Client: The target is a bacterial VOC family protein.

Target sequence: MSDKLGGARLAQVALVVRDIEEASRRWAALLGVPVPNVITTAPGLEVAQTYKGKPSDARAKLAFFQLGPVQLELIEPLGGDSTWQEALDRKGEGFHHIAFWVEGMQQSVDYLREHGIPMAQRGDMGEGQYAYFDAEERLGVTLELLERKREARAEP

Starting minibinder: GIHLLLRQKRTTVAKITAVLARLRVLRAIVAAGPNKTAERQTPEGENYLTYLMNKEWQLNIAIVATRSELKKAGLTEADVP

Computed backbone of the complex, before any changes:
């Protein structure tokens, strides 16, 4: 029985950008912190990534600013089918998602589906996993859930 | 050359793995700490726990990506001295 997101804990705010090196320098200068390293994700197929229920090989470049308990994440999409590329193509640079750590990813997925918030993308990440949810109509933003140690890959 | 790059990536994976192991221990200590109520940490403890989880996440992304590059070169952590 799911009646809420399990153990939800705000973790990230994320922006999609066209040039992560430039964006990272601008944010680092504004915040008075070192320019973070840029990480290019593994090809999506290697991490069981799906977009709208279909396997997706899409990649992105990522950079993180740790701002207290919450991260500011910058995302440069590198083509292919993804929530990252869709947002950049449709809306340009700007706000992409907010992210929560949860306990029990599949229970949260089912709960969100029951509330009309479908999964848009998921992938493995080490022992964990992530999932994006199309929540713009209901909540005004794309929602991401993060699970530290998965028991099974989440299904939409 | 390519051999030096692959050694550098193997070293990076080893360093990240060591940091991850230490972060996991620290997170477990914080989660079980004396500031925990019956159901939740204090606000300060929750913030620190979230910070540690976020650092683990970031390192997991890096290690997965680096392992992918080693795999494409026909190497694994076990195959590289």
């Amino acid at each position: 029985m799911s009646d809420k997101l399990g153990g939800a804990r705000l973790a990230q705010v994320a922006l999609v950008v066209r040039d992560i090196e430039e964006a990272s320098r601008r944010w680092a200068a504004l915040l008075g912190v070192p320019v973070p390293n840029v990480i290019t994700t593994a090809p999506g197929l290697e991490v069981a990534q799906t977009y709208k229920g279909k396997p997706s090989d899409a990649r992105a470049k990522l950079a993180f600013f740790q701002l207290g308990p919450v991260q500011l994440e910058l995302i440069e999409p590198l083509g292919g089918d993804s929530t990252w590329q869709e947002a950049l193509d449709r809306k340009g640079e700007g706000f992409h998602h907010i992210a929560f750590w949860v306990e029990g990813m599949q229970q949260s997925v089912d709960y969100l589906r029951e509330h009309g918030i479908p999964m848009a993308q998921r992938g493995d990440m080490g022992e964990g996993q992530y999932a994006y949810f199309d929540a713009e109509e209901r909540l005004g933003v794309t929602l991401e859930l993060l699970e530290r140690k998965r028991e099974a890959r989440a299904e939409p | 050359g390519i051999h030096l790059l692959l050694r550098q990536k193997r070293t990076t994976v080893a360093k990240i793995t060591a940091v991850l192991a230490r972060l996991r221990v620290l997170r477990a200590i914080v989660a079980a700490g004396p500031n925990k109520t019956a159901e939740r940490q204090t606000p300060e403890g929750e913030n620190y726990l979230t910070y540690l989880m976020n650092k683990e996440w970031q390192l997991n992304i890096a290690i997965v990506a680096t392992r992918s590059e080693l795999k494409k070169a026909g190497l694994t952590e076990a195959d590289v001295p």

Consultant: Every structure and every effect discussed here comes from prediction, with nothing measured in a lab.

Client: What does R27K/Y51F/I61A/V64L do to the starting binder?

Consultant: Predicted affinity falls sharply. In the binder's second helix, I61 rests against target L62, F64 and M125, whereas alanine reaches only M125. Binder position 27 also stops touching target R148, while F51 and L64 keep their predecessors' partners. Lost hydrophobic packing is a plausible cause, but no substitution is isolated.

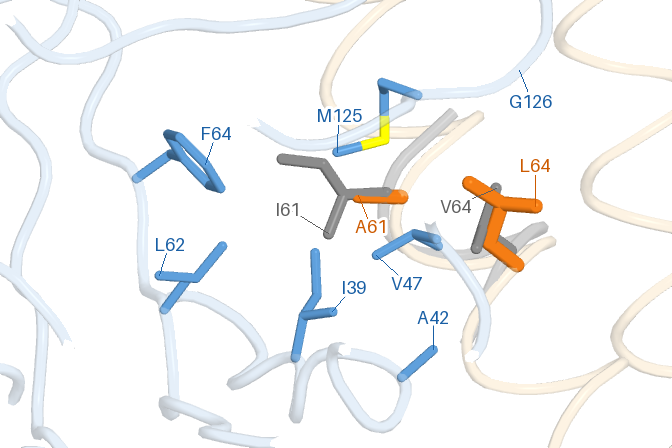
I61A/V64L near target L62, F64 and M125, with old side chains in gray, new ones in orange and target residues in blue. In every panel, a dashed line is a polar contact in that particular model; the text follows the consensus of the predictions, so the two can differ.

Client: How does K55Q compare with the start?

Consultant: Predicted affinity rises, and this mutant becomes the running best. The binder's lysine only leans on target Q66, while glutamine hydrogen bonds to it. An amide can both donate and accept hydrogen bonds, which probably makes it a better partner for another amide.

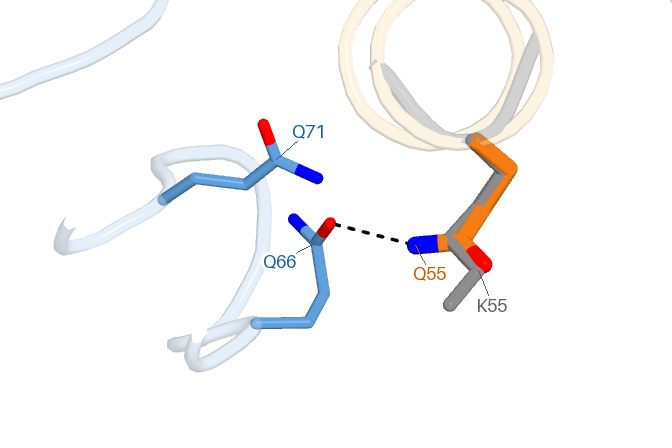
K55Q beside target Q66 and Q71.

Client: With Q55 carried forward, what about N54H?

Consultant: It lowers predicted affinity. Binder N54 hydrogen bonds to target Q71 and W101 and to the backbone of A11 and P69. Histidine keeps only the A11 bond, and binder Q55 and Q58 lose their hydrogen bonds too. The ring seems too bulky for a polar network that suits a compact amide.

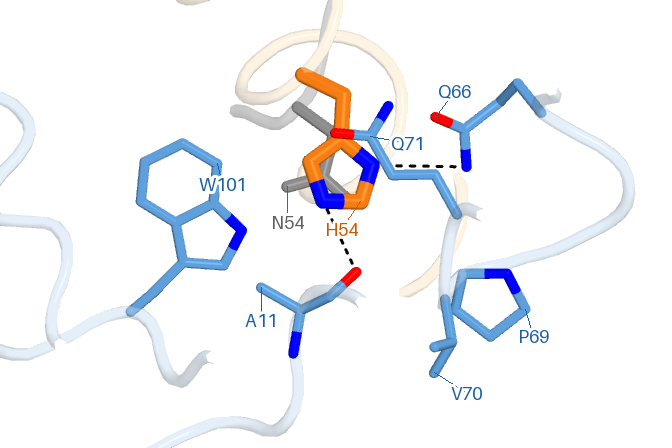
N54H among target A11, Q66, P69, Q71 and W101.

Client: And E46W/T50Y/N60I/S68I?

Consultant: Predicted affinity falls. Target R9 loses a salt bridge from binder E46 and a hydrogen bond from T50, although the new tyrosine lies against it. Binder I68 touches the target's own E46 but cannot hydrogen bond as serine does. Binder I60 gains contact with target M125 and E127. Taken together, the added bulk appears not to repay the lost polar bonds.

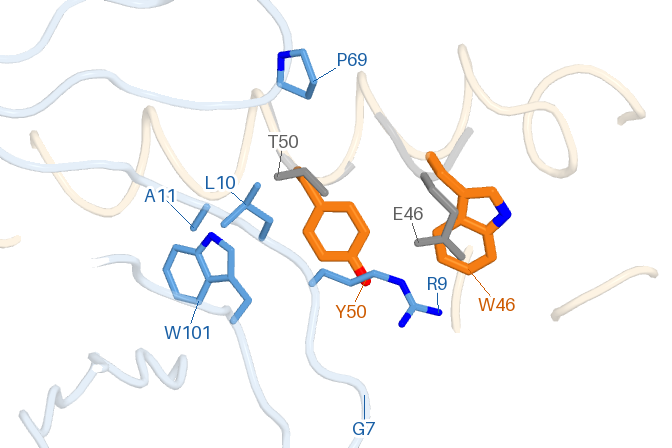
E46W/T50Y near target R9, P69 and W101.

Client: What happens with E46R in the binder?

Consultant: Predicted affinity is about unchanged, so the running best keeps its glutamate. The salt bridge to target R9 gives way to two neighboring positive charges, which should be unfavorable. The lack of a penalty suggests that this bridge contributes little.

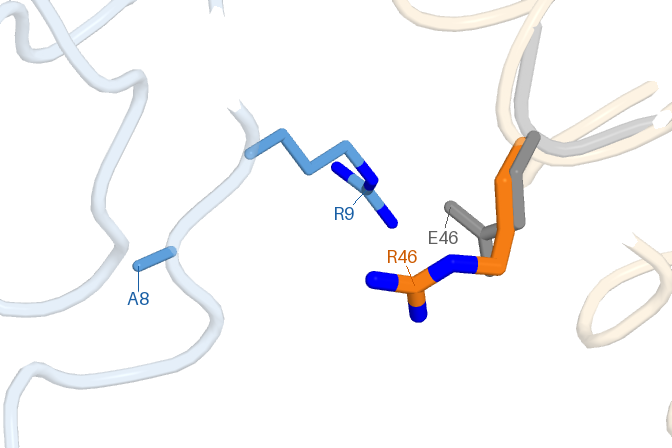
Binder E46R beside target A8 and R9.

Client: How does M53W/I61E/A62V/V64W fare?

Consultant: Predicted affinity falls steeply, and the binder cannot be placed reliably, so its new contacts are unknown. In the running best, M53 touches target W101, while I61 fills a hydrophobic patch of target I39, L62, F64 and M125, with binder V62's predecessor, A62, and V64 at its edges. Burying a charge there could be costly, and the tryptophans might crowd the interface.

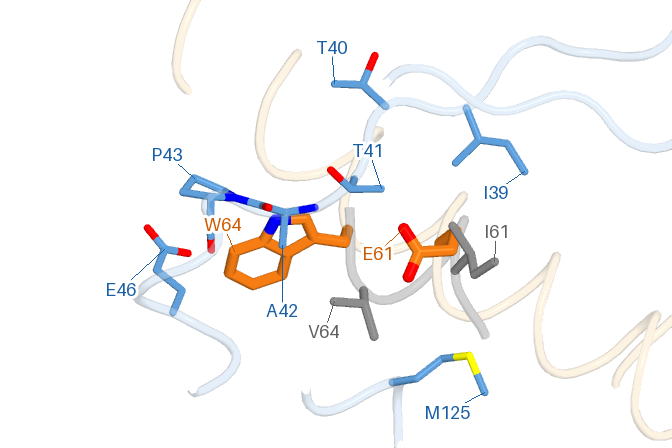
I61E/V64W with target I39, A42, P43 and M125.

Client: What about Q58M?

Consultant: Predicted affinity holds level, and Q58 stays. Methionine preserves the contact with target F64 but gives up the hydrogen bond to target Q71. Either that bond is dispensable or a more hydrophobic side chain beside the aromatic ring makes up for it.

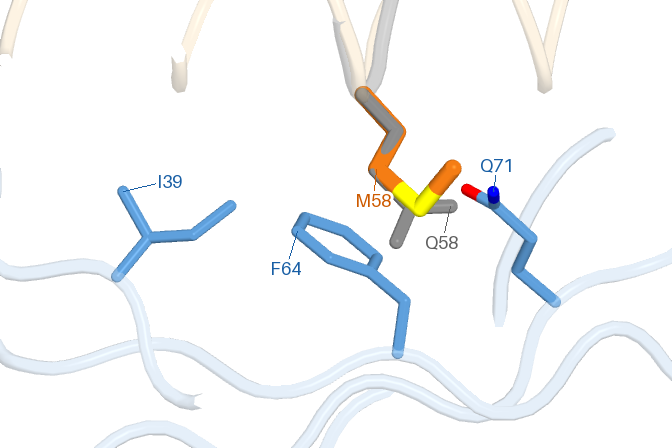
Q58M near target I39, F64 and Q71.

Client: What is the effect of N54L/W57V/Q58W/A65Q?

Consultant: There is a large fall in predicted affinity, with no trustworthy bound arrangement. Leucine cannot supply the side-chain hydrogen bonds of binder N54. Valine is also much smaller than binder W57, whose rings span target W101, M125, Q129, Y130 and L146. Both losses look damaging, but they cannot be separated from the added bulk at binder positions 58 and 65.

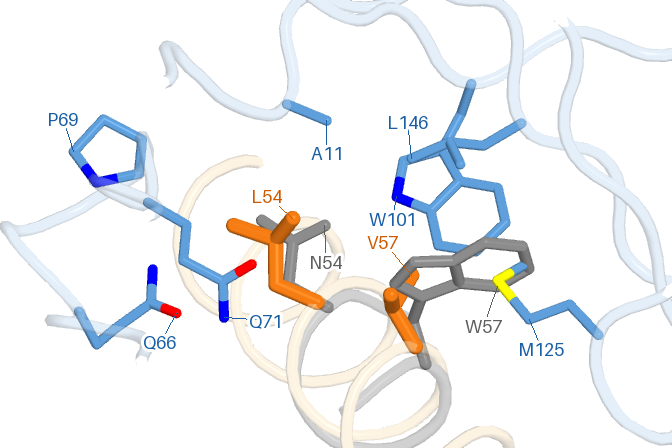
N54L/W57V with target A11, Q71, W101, M125 and L146.

Client: And R40N/E46Y/Y51S/A62M?

Consultant: Predicted affinity barely moves, and none of these is kept. Binder Y46 trades the salt bridge with target R9 for packing and a backbone hydrogen bond. Binder S51 only grazes target Q66, and Q55 and Q58 lose their hydrogen bonds, but M62 now settles against target I39. Binder position 40 has no lasting contact either way. Gains and losses may cancel.

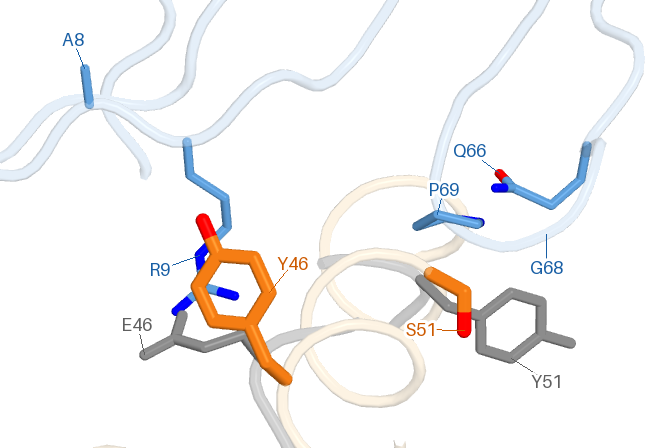
E46Y/Y51S near target R9, Q66, G68 and P69.

Client: What does K9A do?

Consultant: Predicted affinity rises, so A9 joins Q55 in the running best. Neither side chain at this position in the binder's first helix holds a steady contact with the target. Binder E46 gains a backbone hydrogen bond to target R9, but nothing at the substituted site explains the improvement.

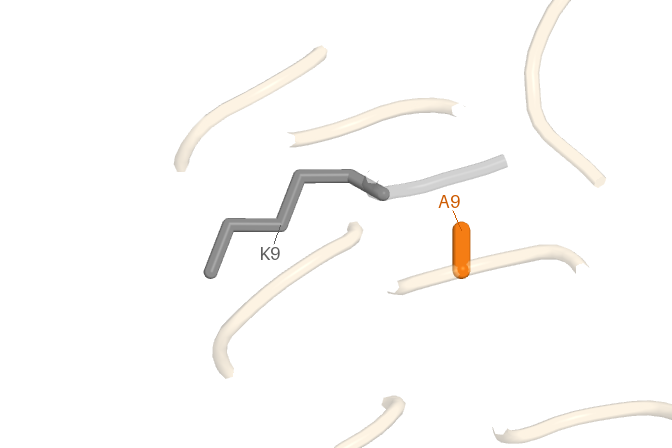
K9A, with the old binder laid onto the new pose and no target residue close enough to draw.

Client: From there, how does L20V/T50N/M53I/E69R do?

Consultant: Predicted affinity falls a long way. Binder N50 still touches target P69 but loses threonine's hydrogen bond and packing with target R9. Reversing the charge of binder E69 removes its salt bridge to target R59. Binder I53 keeps methionine's partners, and V20 loses only a glancing contact with target R148. The weakened hold on R9 and R59 is a likely cause, though the blame cannot be divided.

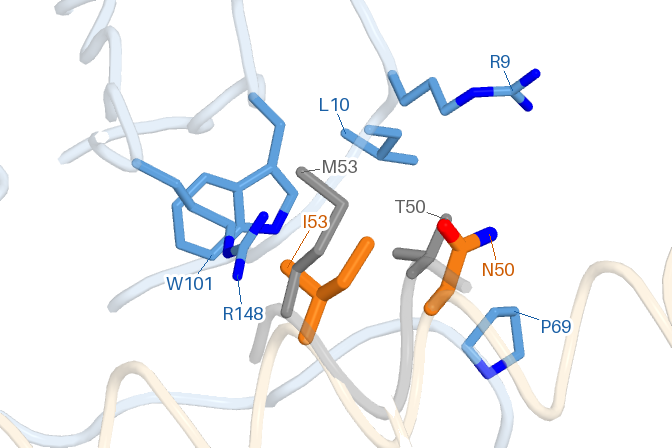
T50N/M53I near target R9, P69, W101 and R148.

Client: What about N47V?

Consultant: It brings a sharp fall in predicted affinity. Both side chains touch P69 in a target loop, so that contact does not explain it. Elsewhere, binder E46 and L49 lose contacts with target R9, and binder M53 leaves target R148. A branched, nonpolar valine may shift how the helix sits.

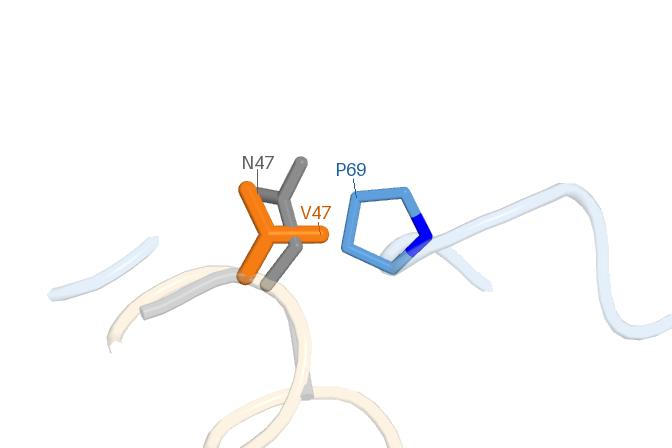
N47V beside target P69.

Client: And L49Q?

Consultant: Predicted affinity falls. Binder L49 lies against target R9, and glutamine replaces that packing with a hydrogen bond. An exposed hydrogen bond competes with water, so it may be worth less here than leucine's nonpolar contact.

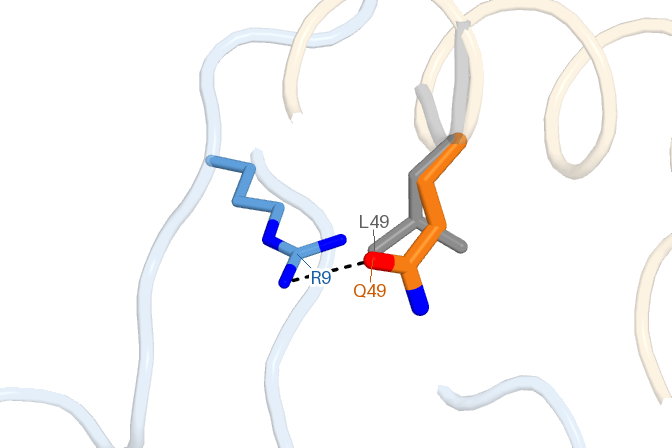
L49Q beside target R9.

Client: What comes of W57L/N60G/A62Y/S68L?

Consultant: Predicted affinity falls heavily, and the binder's placement is too uncertain to read new contacts. Leucine probably cannot cover the broad surface that binder W57 meets around target W101 and L146, nor can it replace the hydrogen bond from binder S68 to target E46. Glycine may loosen the helix, and tyrosine may crowd target I39. Any of these could contribute.

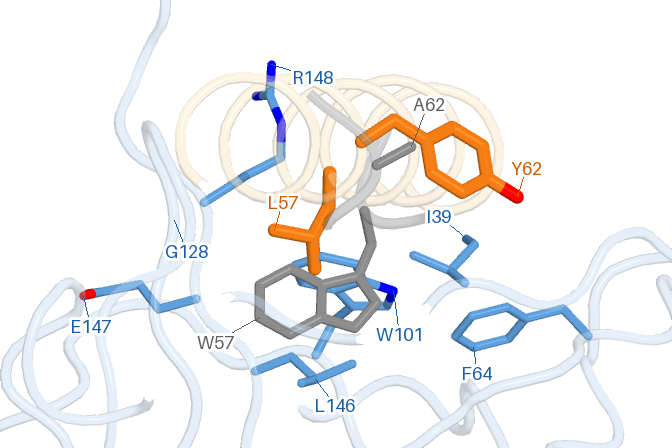
W57L/A62Y, with the mutant laid onto the earlier design's pose, near target I39, F64, W101 and L146.

Client: How about A9K/L20Q/N47D/K71R?

Consultant: Predicted affinity rises, and the whole set enters the running best. Binder K9 now forms a salt bridge with target E127, and binder R71 forms one with target E46, where neither predecessor has a steady contact. Binder D47 stays against target P69, and Q20, like leucine, only brushes target R148. The new charge pairs plausibly outweigh the contacts that binder E46 and L49 lose with target R9. No single substitution earns the credit, especially as removing K9 helps in the earlier background.

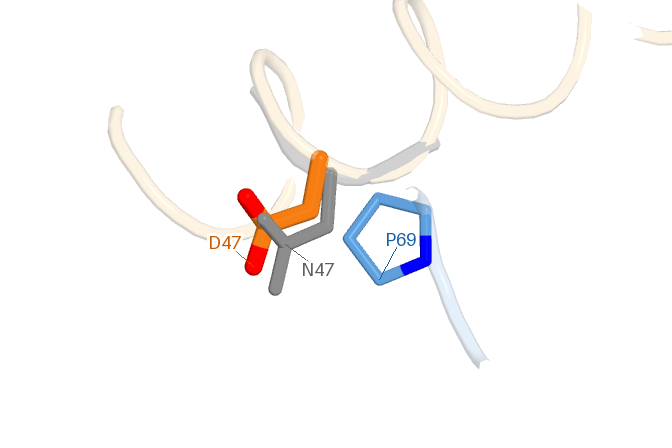
N47D beside target P69.

Client: What does Y51H do on that background?

Consultant: Predicted affinity falls by a wide margin. Histidine still touches target Q66, but binder Q55 loses its hydrogen bond there, and binder K9 and I16 let go of target E127 and R148. Serine at this position is tolerated within an earlier combination, so tyrosine is not always required. Histidine may instead disturb how this particular binder sits.

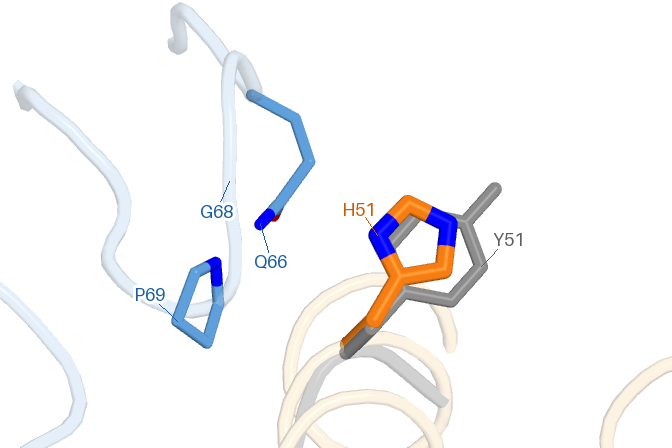
Y51H near target Q66, G68 and P69.

Client: Which design is best overall?

Consultant: The one carrying L20Q/N47D/K55Q/K71R relative to the start, with lysine restored at position 9. Its predicted affinity is far above the starting binder's, and its interface is modelled with confidence.

Its sequence: GIHLLLRQKRTTVAKITAVQARLRVLRAIVAAGPNKTAERQTPEGEDYLTYLMNQEWQLNIAIVATRSELRKAGLTEADVP

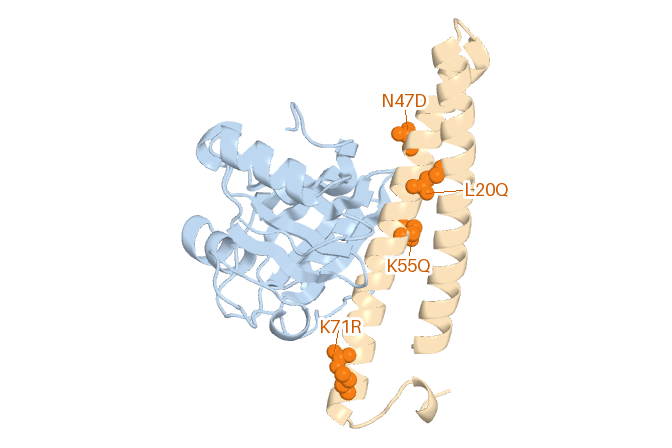
The whole final complex, with the target in pale blue, the binder in pale orange and side chains that differ from the start as orange spheres.

Client: So what does this target want from a binder?

Consultant: The predictions favor a helix with a hydrophobic center laid against the target's strands. That means a broad aromatic at binder position 57 for target W101, M125 and L146, and a sizable nonpolar residue at 61 for target L62 and F64, although the evidence for both comes from combined substitutions. Single substitutions support asparagine at binder position 54 for its hydrogen bond network, glutamine at 55 for target Q66, leucine over glutamine at 49, and tyrosine over histidine at 51. Position 47 appears to suit a small polar side chain.

Around the edge, the favored design pairs binder T50 with target R9, and binder K9, E69 and R71 with target E127, R59 and E46 respectively. Binder positions 46 and 58 look more forgiving.

The predictions argue against shrinking or charging the hydrophobic center, placing histidine at binder position 54 or valine at 47, and trading several polar bonds for bulk at once.